Q: What is the target?

A: An RNA polymerase sigma-70 region 2 domain-containing protein from Pedobacter, or possibly one domain of it. All structures and outcomes here are computed predictions, not laboratory measurements.

Q: The target's sequence is: MQAPIHHSSDHKTDSSLKVWVSDHEIFLNGLRTQDEIAFKSLYKQYSAALYGNILRTVKEDTRAKHILECTFVEIWNSISLYDETKIKLFTWLNQIAGKHIKLSE

The starting binder, a nanobody, is: QVQLVESGGGLVQPGGSLRLSCAASGFTFSSYGMTWVRQAPGKGPEWIATIREDGGSYYDDSTKGRFTISRDNAKNTLYLQMTSLKPEDTALYYCAKFDLEDFFLALFDRDYRGPGTQVTVSS

This is the structural model for those sequences.
């Protein structure tokens, strides 16, 4: 849960552009540039939830683990196509997992 | 410990074919899935194909229909048969054990990668 960001808009005629960038925006930019730290964070943050969703569908640990791996390699391949304005990140990640669940049939 | 050695790359004309090999040792090869990854200069690593321990296989959409992953458990060897090669297939190709920890270490940490095998598609 994130507190509201207050723009400390002073009315000075400062020539620099002051832009407040959330931690989420920094993270997404790191992903889009295939930054190693961002992708390790993505894996750490989401892998357990994705695995749980996959396992509920395929009901076999070894298969779910393989699907999770395929999912993350495709996330790596296609993160430049992710558009936050169209779809939330976790939903998009689960769409990729769903693709690999279907392909594993 | 785990050792993966790729071979079979080379220079080939567009439309040509190559078969890559990955010799594995230091683990029970038949108990794990295996994967191929490629990396072109100036680009991040790109997943190509995965084969499970039972022989089931998955492919990235860009290579589906042109590339075939296979394995020979008696020889501890993984293969990638490539056909209809295009200049955009030019890359260093390497294999990884299909264990999430080892694969992502190889993907992100150069100390966990073998030398790979270079494929160059050029007229």
């Amino acid at each position: 849960m994130q507190a509201p960001i207050h723009h400390s808009s002073d009315h000075k005629t400062d020539s620099s552009l002051k832009v407040w960038v959330s931690d989420h925006e920094i993270f997404l930019n790191g992903l889009r540039t295939q930054d190693e730290i961002a992708f390790k964070s993505l894996y750490k943050q989401y892998s357990a939830a994705l695995y749980g969703n996959i396992l509920r569908t395929v009901k076999e640990d070894t298969r779910a683990k393989h699907i999770l791996e395929c999912t993350f390699v495709e996330i790596w391949n296609s993160i430049s196509l992710y558009d936050e304005t169209k779809i939330k990140l976790f939903t998009w990640l689960n769409q990729i997992a769903g693709k690999h669940i279907k392909l594993s049939e | 410990q785990v050792q993966l050695v790729e071979s079979g790359g080379g220079l080939v004309q567009p439309g040509g074919s190559l078969r890559l090999s990955c010799a594995a040792s230091g683990f029970t090869f038949s108990s794990y899935g295996m994967t191929w990854v490629r990396q072109a200069p100036g680009k991040g690593p790109e997943w190509i194909a995965t084969i499970r321990e039972d022989g089931g296989s998955y492919y990235d959409d860009s290579t589906k229909g042109r590339f075939t992953i296979s394995r020979d458990n008696a020889k501890n060897t993984l293969y990638l048969q490539m056909t209809s090669l295009k200049p955009e297939d030019t890359a260093l190709y390497y294999c990884a054990k299909f264990d999430l920890e080892d694969f992502f270490l190889a993907l992100f940490d150069r100390d966990y990668r073998g030398p790979g095998t270079q494929v160059t598609v050029s007229s």

Numbering each chain sequentially, where do they meet?

A: On a largely helical surface. The binder's CDR3 covers target Glu36, Tyr43, Glu69, Phe72, Val73 and Trp76, while CDR2 meets target His66 and Cys70. The framework adds hydrogen bonds and a salt bridge. This design is our initial baseline.

Q: Were the binder to carry R52G+F108Y+D109G, how would it fare?

A: Likely worse than the baseline. Binder Arg52 rests against target His66, and binder Phe108 against target Glu36 and Trp76; binder Asp109 has no steady partner. The mutant cannot be placed reliably. The glycines may loosen the loops, but no single change can be blamed.

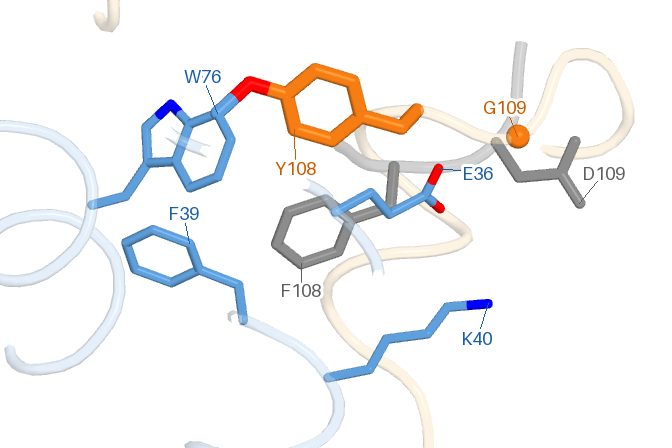
F108Y and D109G, with old side chains in gray, new in orange, and target Glu36, Phe39, Lys40 and Trp76 in blue. The close-ups each come from a single predicted structure, whose polar contacts are dashed; the discussion ignores those that don't recur across predictions.

Q: Is R52L+E53S+E101N an improvement or a regression?

A: A predicted regression. Binder Arg52 touches target His66, which binder Glu53 only grazes, and binder Glu101 makes no lasting contact. All lose their charges, but the mutant's position is too uncertain to show which loss matters.

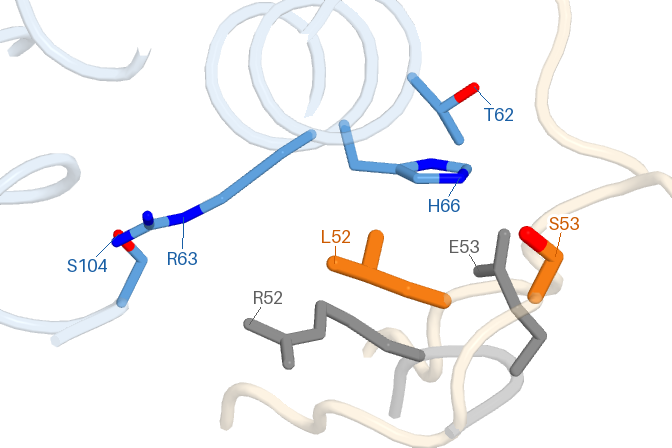
R52L and E53S with target Thr62, Arg63, His66 and Ser104.

Q: Up, down or flat: how does R52W affect binding?

A: Flat, as modelled, so the baseline stays. Where arginine meets only target His66, the broad indole also covers target Glu69 and Cys70. Binder Tyr58 gains packing and a hydrogen bond with target His100, yet the added contacts bring no clear advantage.

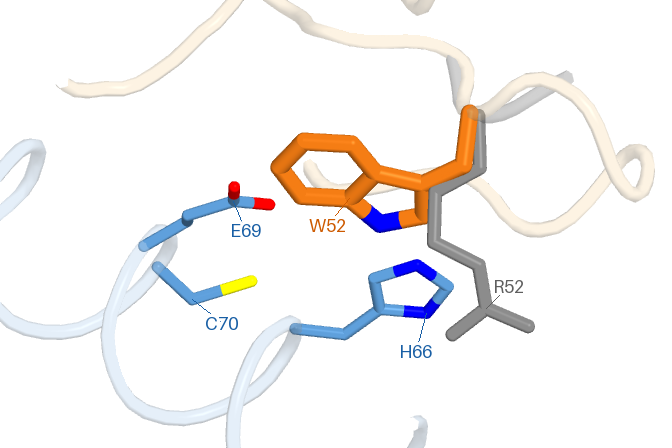
R52W with target His66, Glu69 and Cys70, the old binder overlaid on the new pose.

Q: Does R52H+F98N+F108Y make the binder stick better?

A: No, predicted binding is worse. The changes alter the binder's contacts with target His66, Glu69, and Glu36 and Trp76, respectively, and no dependable arrangement emerges. Losing the ring of binder Phe98 could cost packing, though that change is not isolated.

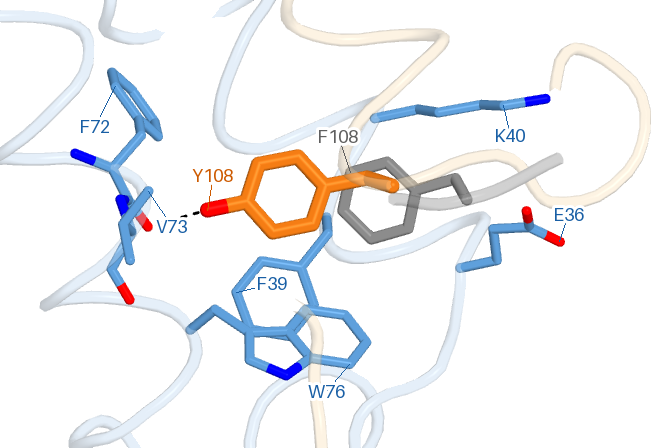
F108Y with target residues including Glu36, Phe72 and Trp76.

Q: Would R52L+F104L+F108M bind better or worse than the baseline?

A: Worse, by prediction. Binder Phe104 lies against target Phe72, and binder Phe108 against target Glu36 and Trp76. Removing both rings along with binder Arg52 may spoil the fit, but the new contacts are unresolved.

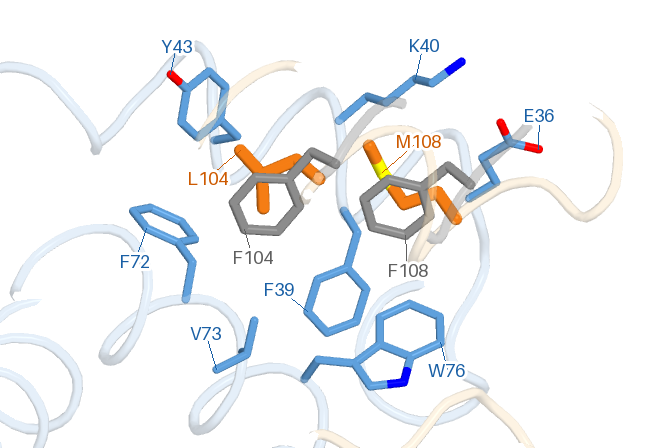
F108M and F104L overlaid on the earlier pose, with target residues including Glu36, Phe72 and Trp76.

Q: Verdict on E101L?

A: Predicted to be detrimental. Binder Glu101, in CDR3, has no steady hold on the target, and the mutant has no trustworthy placement, so contacts do not explain this.

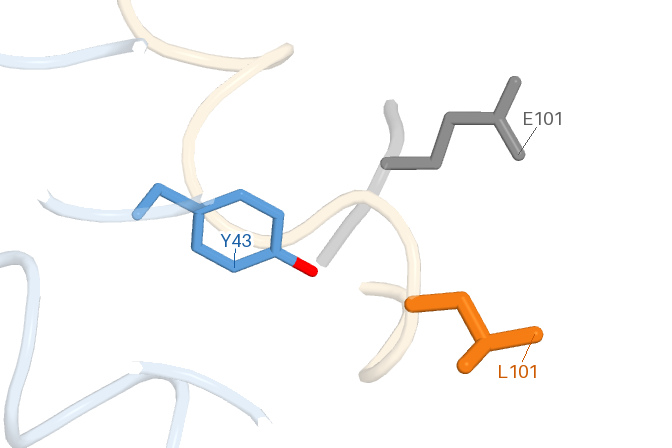
E101L overlaid on the earlier pose, with target Tyr43.

Q: How would the binder fare with G33T+L100N+F104V?

A: Likely worse. Binder Leu100 touches target Tyr43 and Glu69, binder Phe104 touches target Phe72, and Gly33 in CDR1 has no regular partner. A polar asparagine and a short valine might cover those target rings poorly, although the mutant's geometry is uncertain.

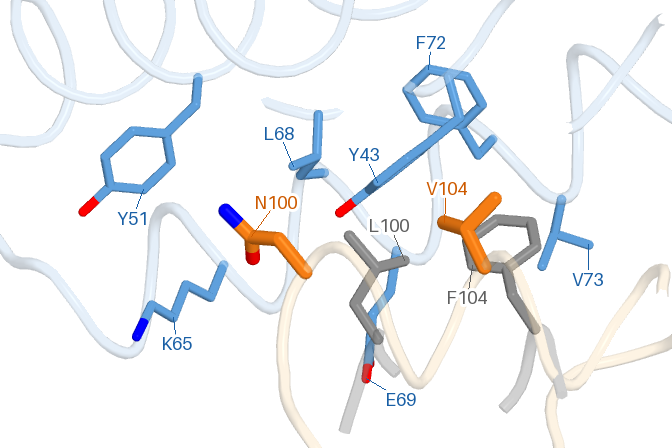
L100N and F104V with target residues including Tyr43, Glu69 and Phe72.

Q: R52K+F104E+F108L: improvement or regression?

A: A large predicted regression, with no reliable docking. Lysine keeps the charge at binder position 52, but the rings facing target Phe72 and Trp76 go. Burying glutamate beside target Phe72 would cost it its surrounding water, which is one plausible contributor.

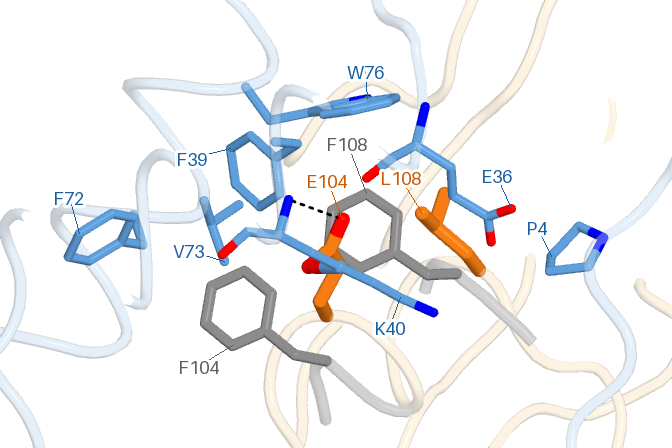
F104E and F108L with target residues including Glu36, Phe72 and Trp76.

Q: Up, down or flat for L100D?

A: Down, in the prediction. Binder Leu100 sits against target Tyr43 and Glu69. Where the aspartate ends up is unclear, but it presumably offers the tyrosine less nonpolar surface and repels the glutamate.

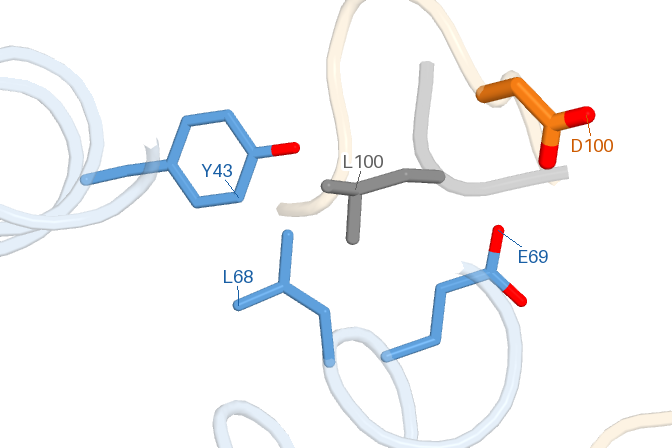
L100D with target Tyr43, Leu68 and Glu69.

Q: Does R52Y+Y58R+F98W tighten binding?

A: No, modelled binding stays roughly where it was, and the baseline is kept. Binder Tyr52, Arg58 and Trp98 preserve the contacts with target His66, Cys70 and Glu69, respectively. The new tyrosine and tryptophan also hydrogen-bond to that glutamate, perhaps merely replacing its bonds to water.

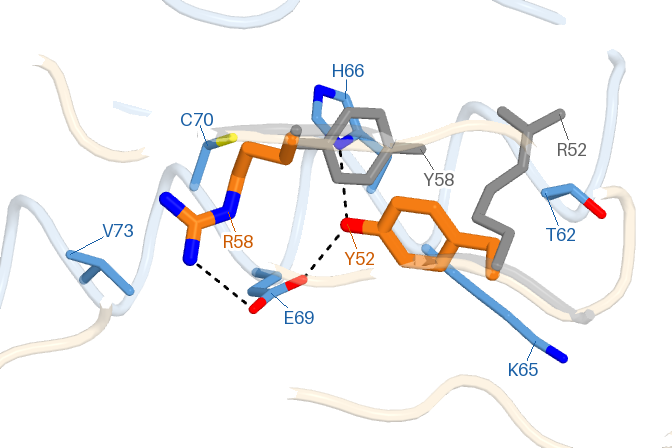
Y58R and R52Y with target residues including His66, Glu69 and Cys70, the old binder overlaid on the new pose.

Q: Would R52W+F104L+A106S bind better or worse?

A: Better, as predicted, and it becomes the baseline. Binder Trp52 extends beyond target His66 onto Glu69 and Cys70. Binder Leu104 gives up target Phe72 and just brushes target Lys40, while binder Ser106, like the alanine, has no steady contact. Since R52W alone is flat, the gain seems to need one or both accompanying changes, though their contacts do not show why.

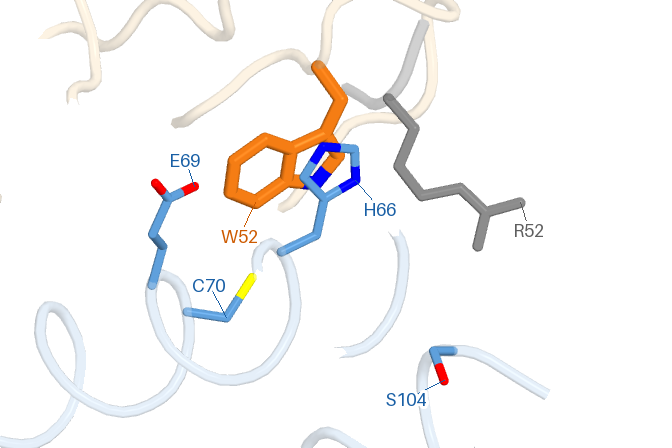
R52W with target His66, Glu69, Cys70 and Ser104.

Q: Verdict on F103L+L107I+F108L?

A: Strongly detrimental, by prediction. Binder Phe103 leans on target Val73, binder Leu107 on target Trp76, and binder Phe108 on target Glu36 and Trp76. The mutant finds no convincing fit despite staying hydrophobic, which suggests that size and shape matter along this stretch.

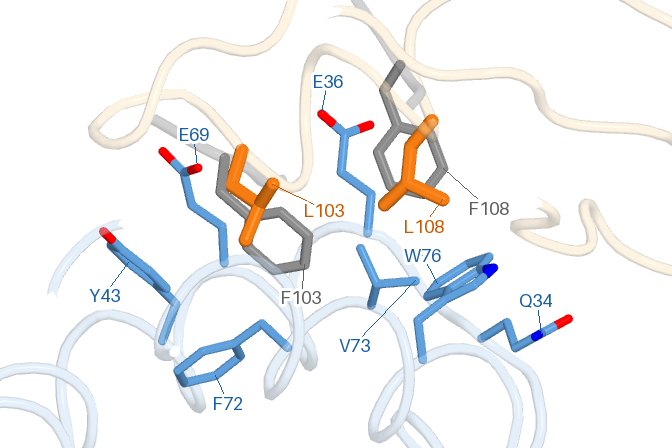
F108L and F103L with target residues including Glu36, Val73 and Trp76.

Q: Were the binder to carry Y58L, how would it do?

A: Likely worse than the baseline. Binder Tyr58 lies against target Cys70 and His100 and hydrogen-bonds to the histidine. Leucine has neither ring nor hydroxyl, a plausible cause, though its own contacts cannot be established.

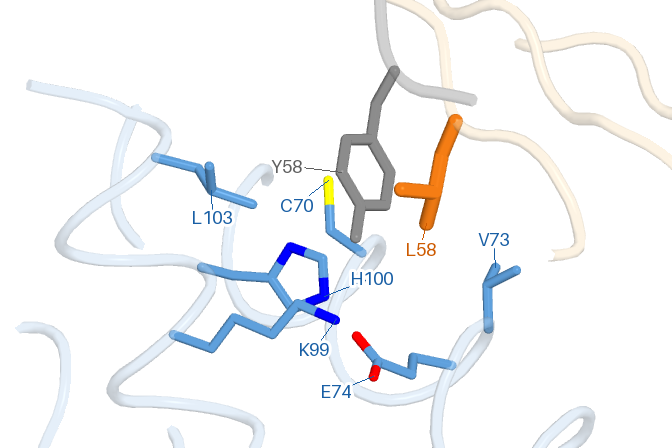
Y58L with target residues including Cys70 and His100.

Q: Is D54G+E101L+D109N an improvement or a regression?

A: A large computed regression. None of these acidic binder residues consistently touches the target, and the mutant's placement is doubtful, so contacts give no explanation. Loop shape or overall charge might be involved.

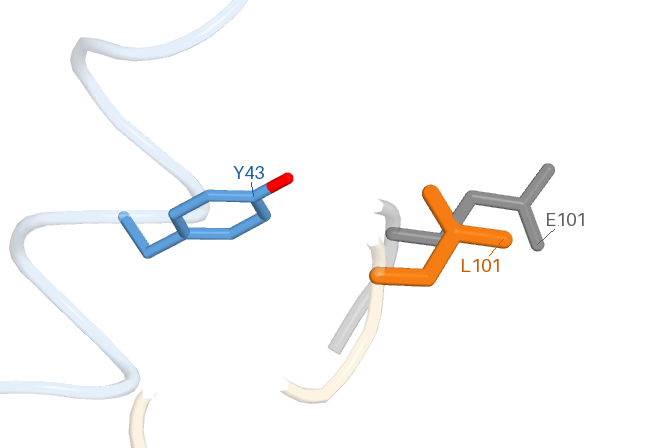
E101L with target Tyr43.

Q: Does L100W send binding up, down or flat?

A: Sharply up, as modelled, making this the new baseline. Binder Leu100 by now only skims target Tyr43 and Glu69. Tryptophan nestles against target Phe39, Tyr43, Phe72 and Val73, with a backbone hydrogen bond to target Glu69. Binder Leu104 also settles against target Lys40 and Trp76. The large indole probably fills an aromatic patch that leucine leaves mostly uncovered.

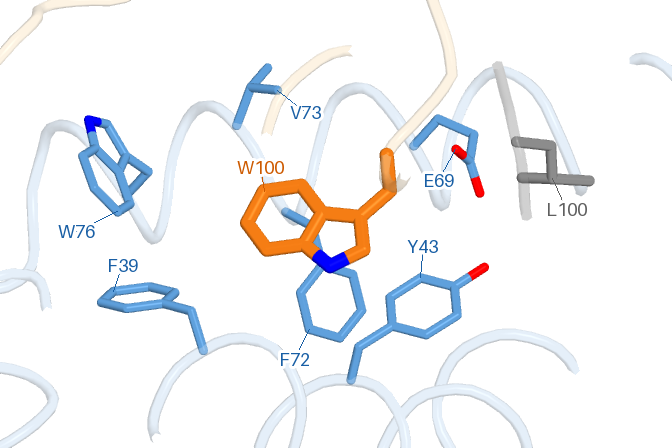
L100W with target residues including Phe39, Tyr43, Phe72 and Val73, the old binder overlaid on the new pose.

Q: Does D99N make the binder hold on better?

A: No, expected binding is about the same, and the change is not kept. Binder Asp99 sits near the likewise negative target Glu69, which the neutral asparagine scarcely reaches. Any repulsion there appears to cost little.

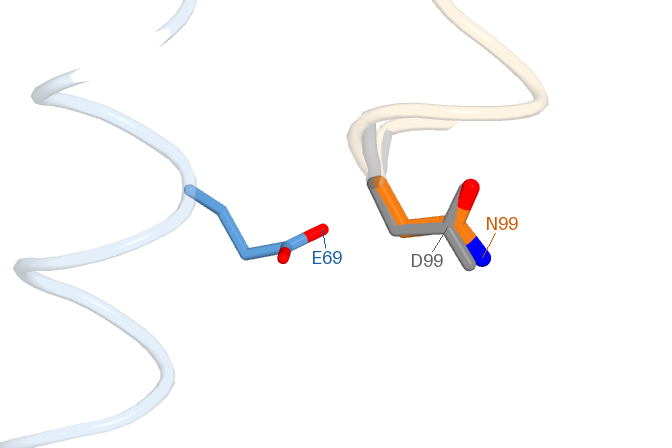
D99N with target Glu69.

Q: Would D54N bind better or worse?

A: Far worse, by prediction. Either residue at binder position 54 only grazes target His66, so local contacts do not explain it. Elsewhere, binder Trp100 trades target Phe39 and Tyr43 for Lys65 and Leu68, binder Phe103 picks up target Tyr43, and binder Asp61 is no longer near target Glu74. The tryptophan's displacement may account for the loss.

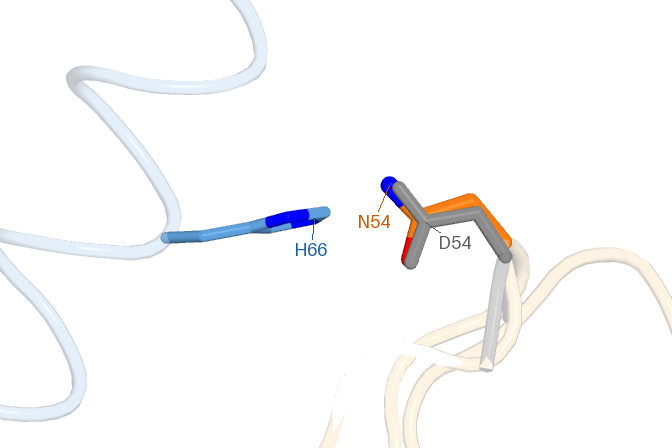
D54N with target His66.

Q: Verdict on W52R?

A: Predicted to be very detrimental. The restored arginine touches and hydrogen-bonds to target His66 but lacks tryptophan's coverage of target Glu69 and Cys70. Because these residues perform alike in the starting design, the value of binder Trp52 seems to depend on the CDR3 it accompanies.

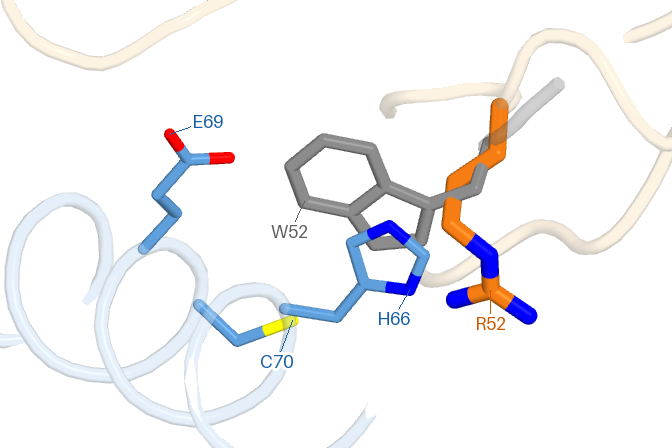
W52R with target His66, Glu69 and Cys70.

Q: How would the binder fare with W52Y+D99G+W100L?

A: Likely far worse, and it docks differently. Binder Tyr52 meets target Thr62, Lys65 and His66 and hydrogen-bonds to target Glu69, leaving target Cys70. Binder Gly99 sheds the charge near that glutamate and brushes target Tyr43. Binder Leu100 touches target Tyr51, with a backbone hydrogen bond to target Tyr43. Losing both tryptophans' packing is a plausible cause, but the changes cannot be separated.

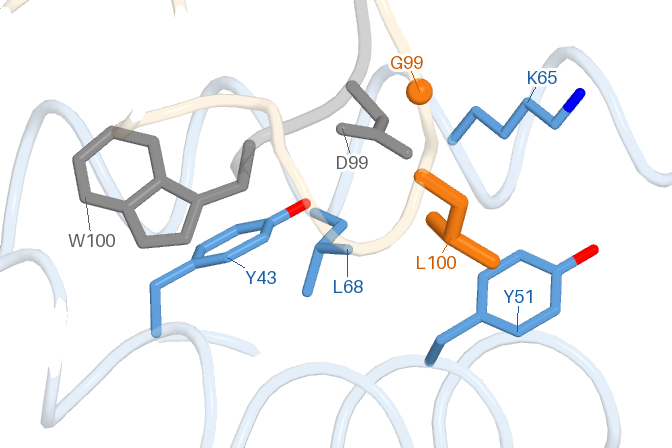
W100L and D99G with target Tyr43, Tyr51, Lys65 and Leu68, the old binder overlaid on the new pose.

Q: Which design comes out best overall?

A: The one carrying R52W+L100W+F104L+A106S. It is predicted to bind far better than the start, with moderate confidence in its interface.

Its sequence is: QVQLVESGGGLVQPGGSLRLSCAASGFTFSSYGMTWVRQAPGKGPEWIATIWEDGGSYYDDSTKGRFTISRDNAKNTLYLQMTSLKPEDTALYYCAKFDWEDFLLSLFDRDYRGPGTQVTVSS

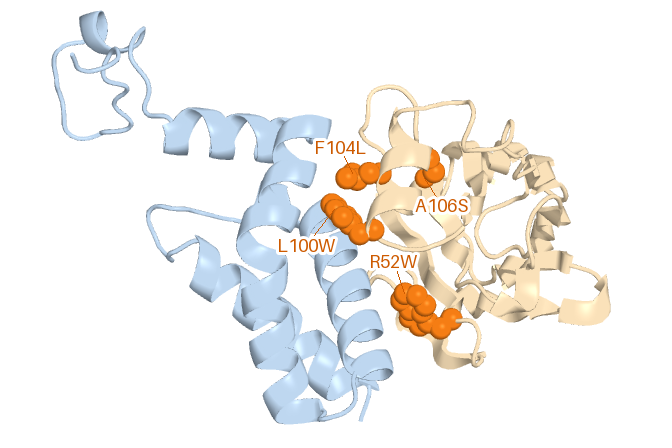
The whole final complex, target pale blue and binder pale orange, with side chains that differ from the start as orange spheres.

Q: What does this target want from a binder?

A: The predictions favor broad aromatic side chains laid across its helices. The clearest case is tryptophan at binder position 100, against target Phe39, Tyr43, Phe72 and Val73. With this CDR3, they also favor binder Trp52 over target His66, Glu69 and Cys70, and tyrosine over leucine at binder position 58.

Around these, binder Phe98 and Phe103 cover target Val73, and binder Phe103, Leu104, Leu107 and Phe108 gather around target Trp76. The framework contacts are never varied: binder Pro45 hydrogen-bonds through backbone to target Trp76, binder Trp47 and Asp60 bond to target Asn77, and binder Asp61 pairs with target Lys99.

The predictions argue against aspartate at binder position 100 and, from a combined mutant only, against shrinking binder Phe103 and Phe108 together. They also favor keeping binder Asp54 and Glu101, although neither has much direct contact. Adding hydrogen bonds to target Glu69 or removing a like charge beside it brings no evident benefit; the largest predicted gain comes with covering the target's aromatic patch.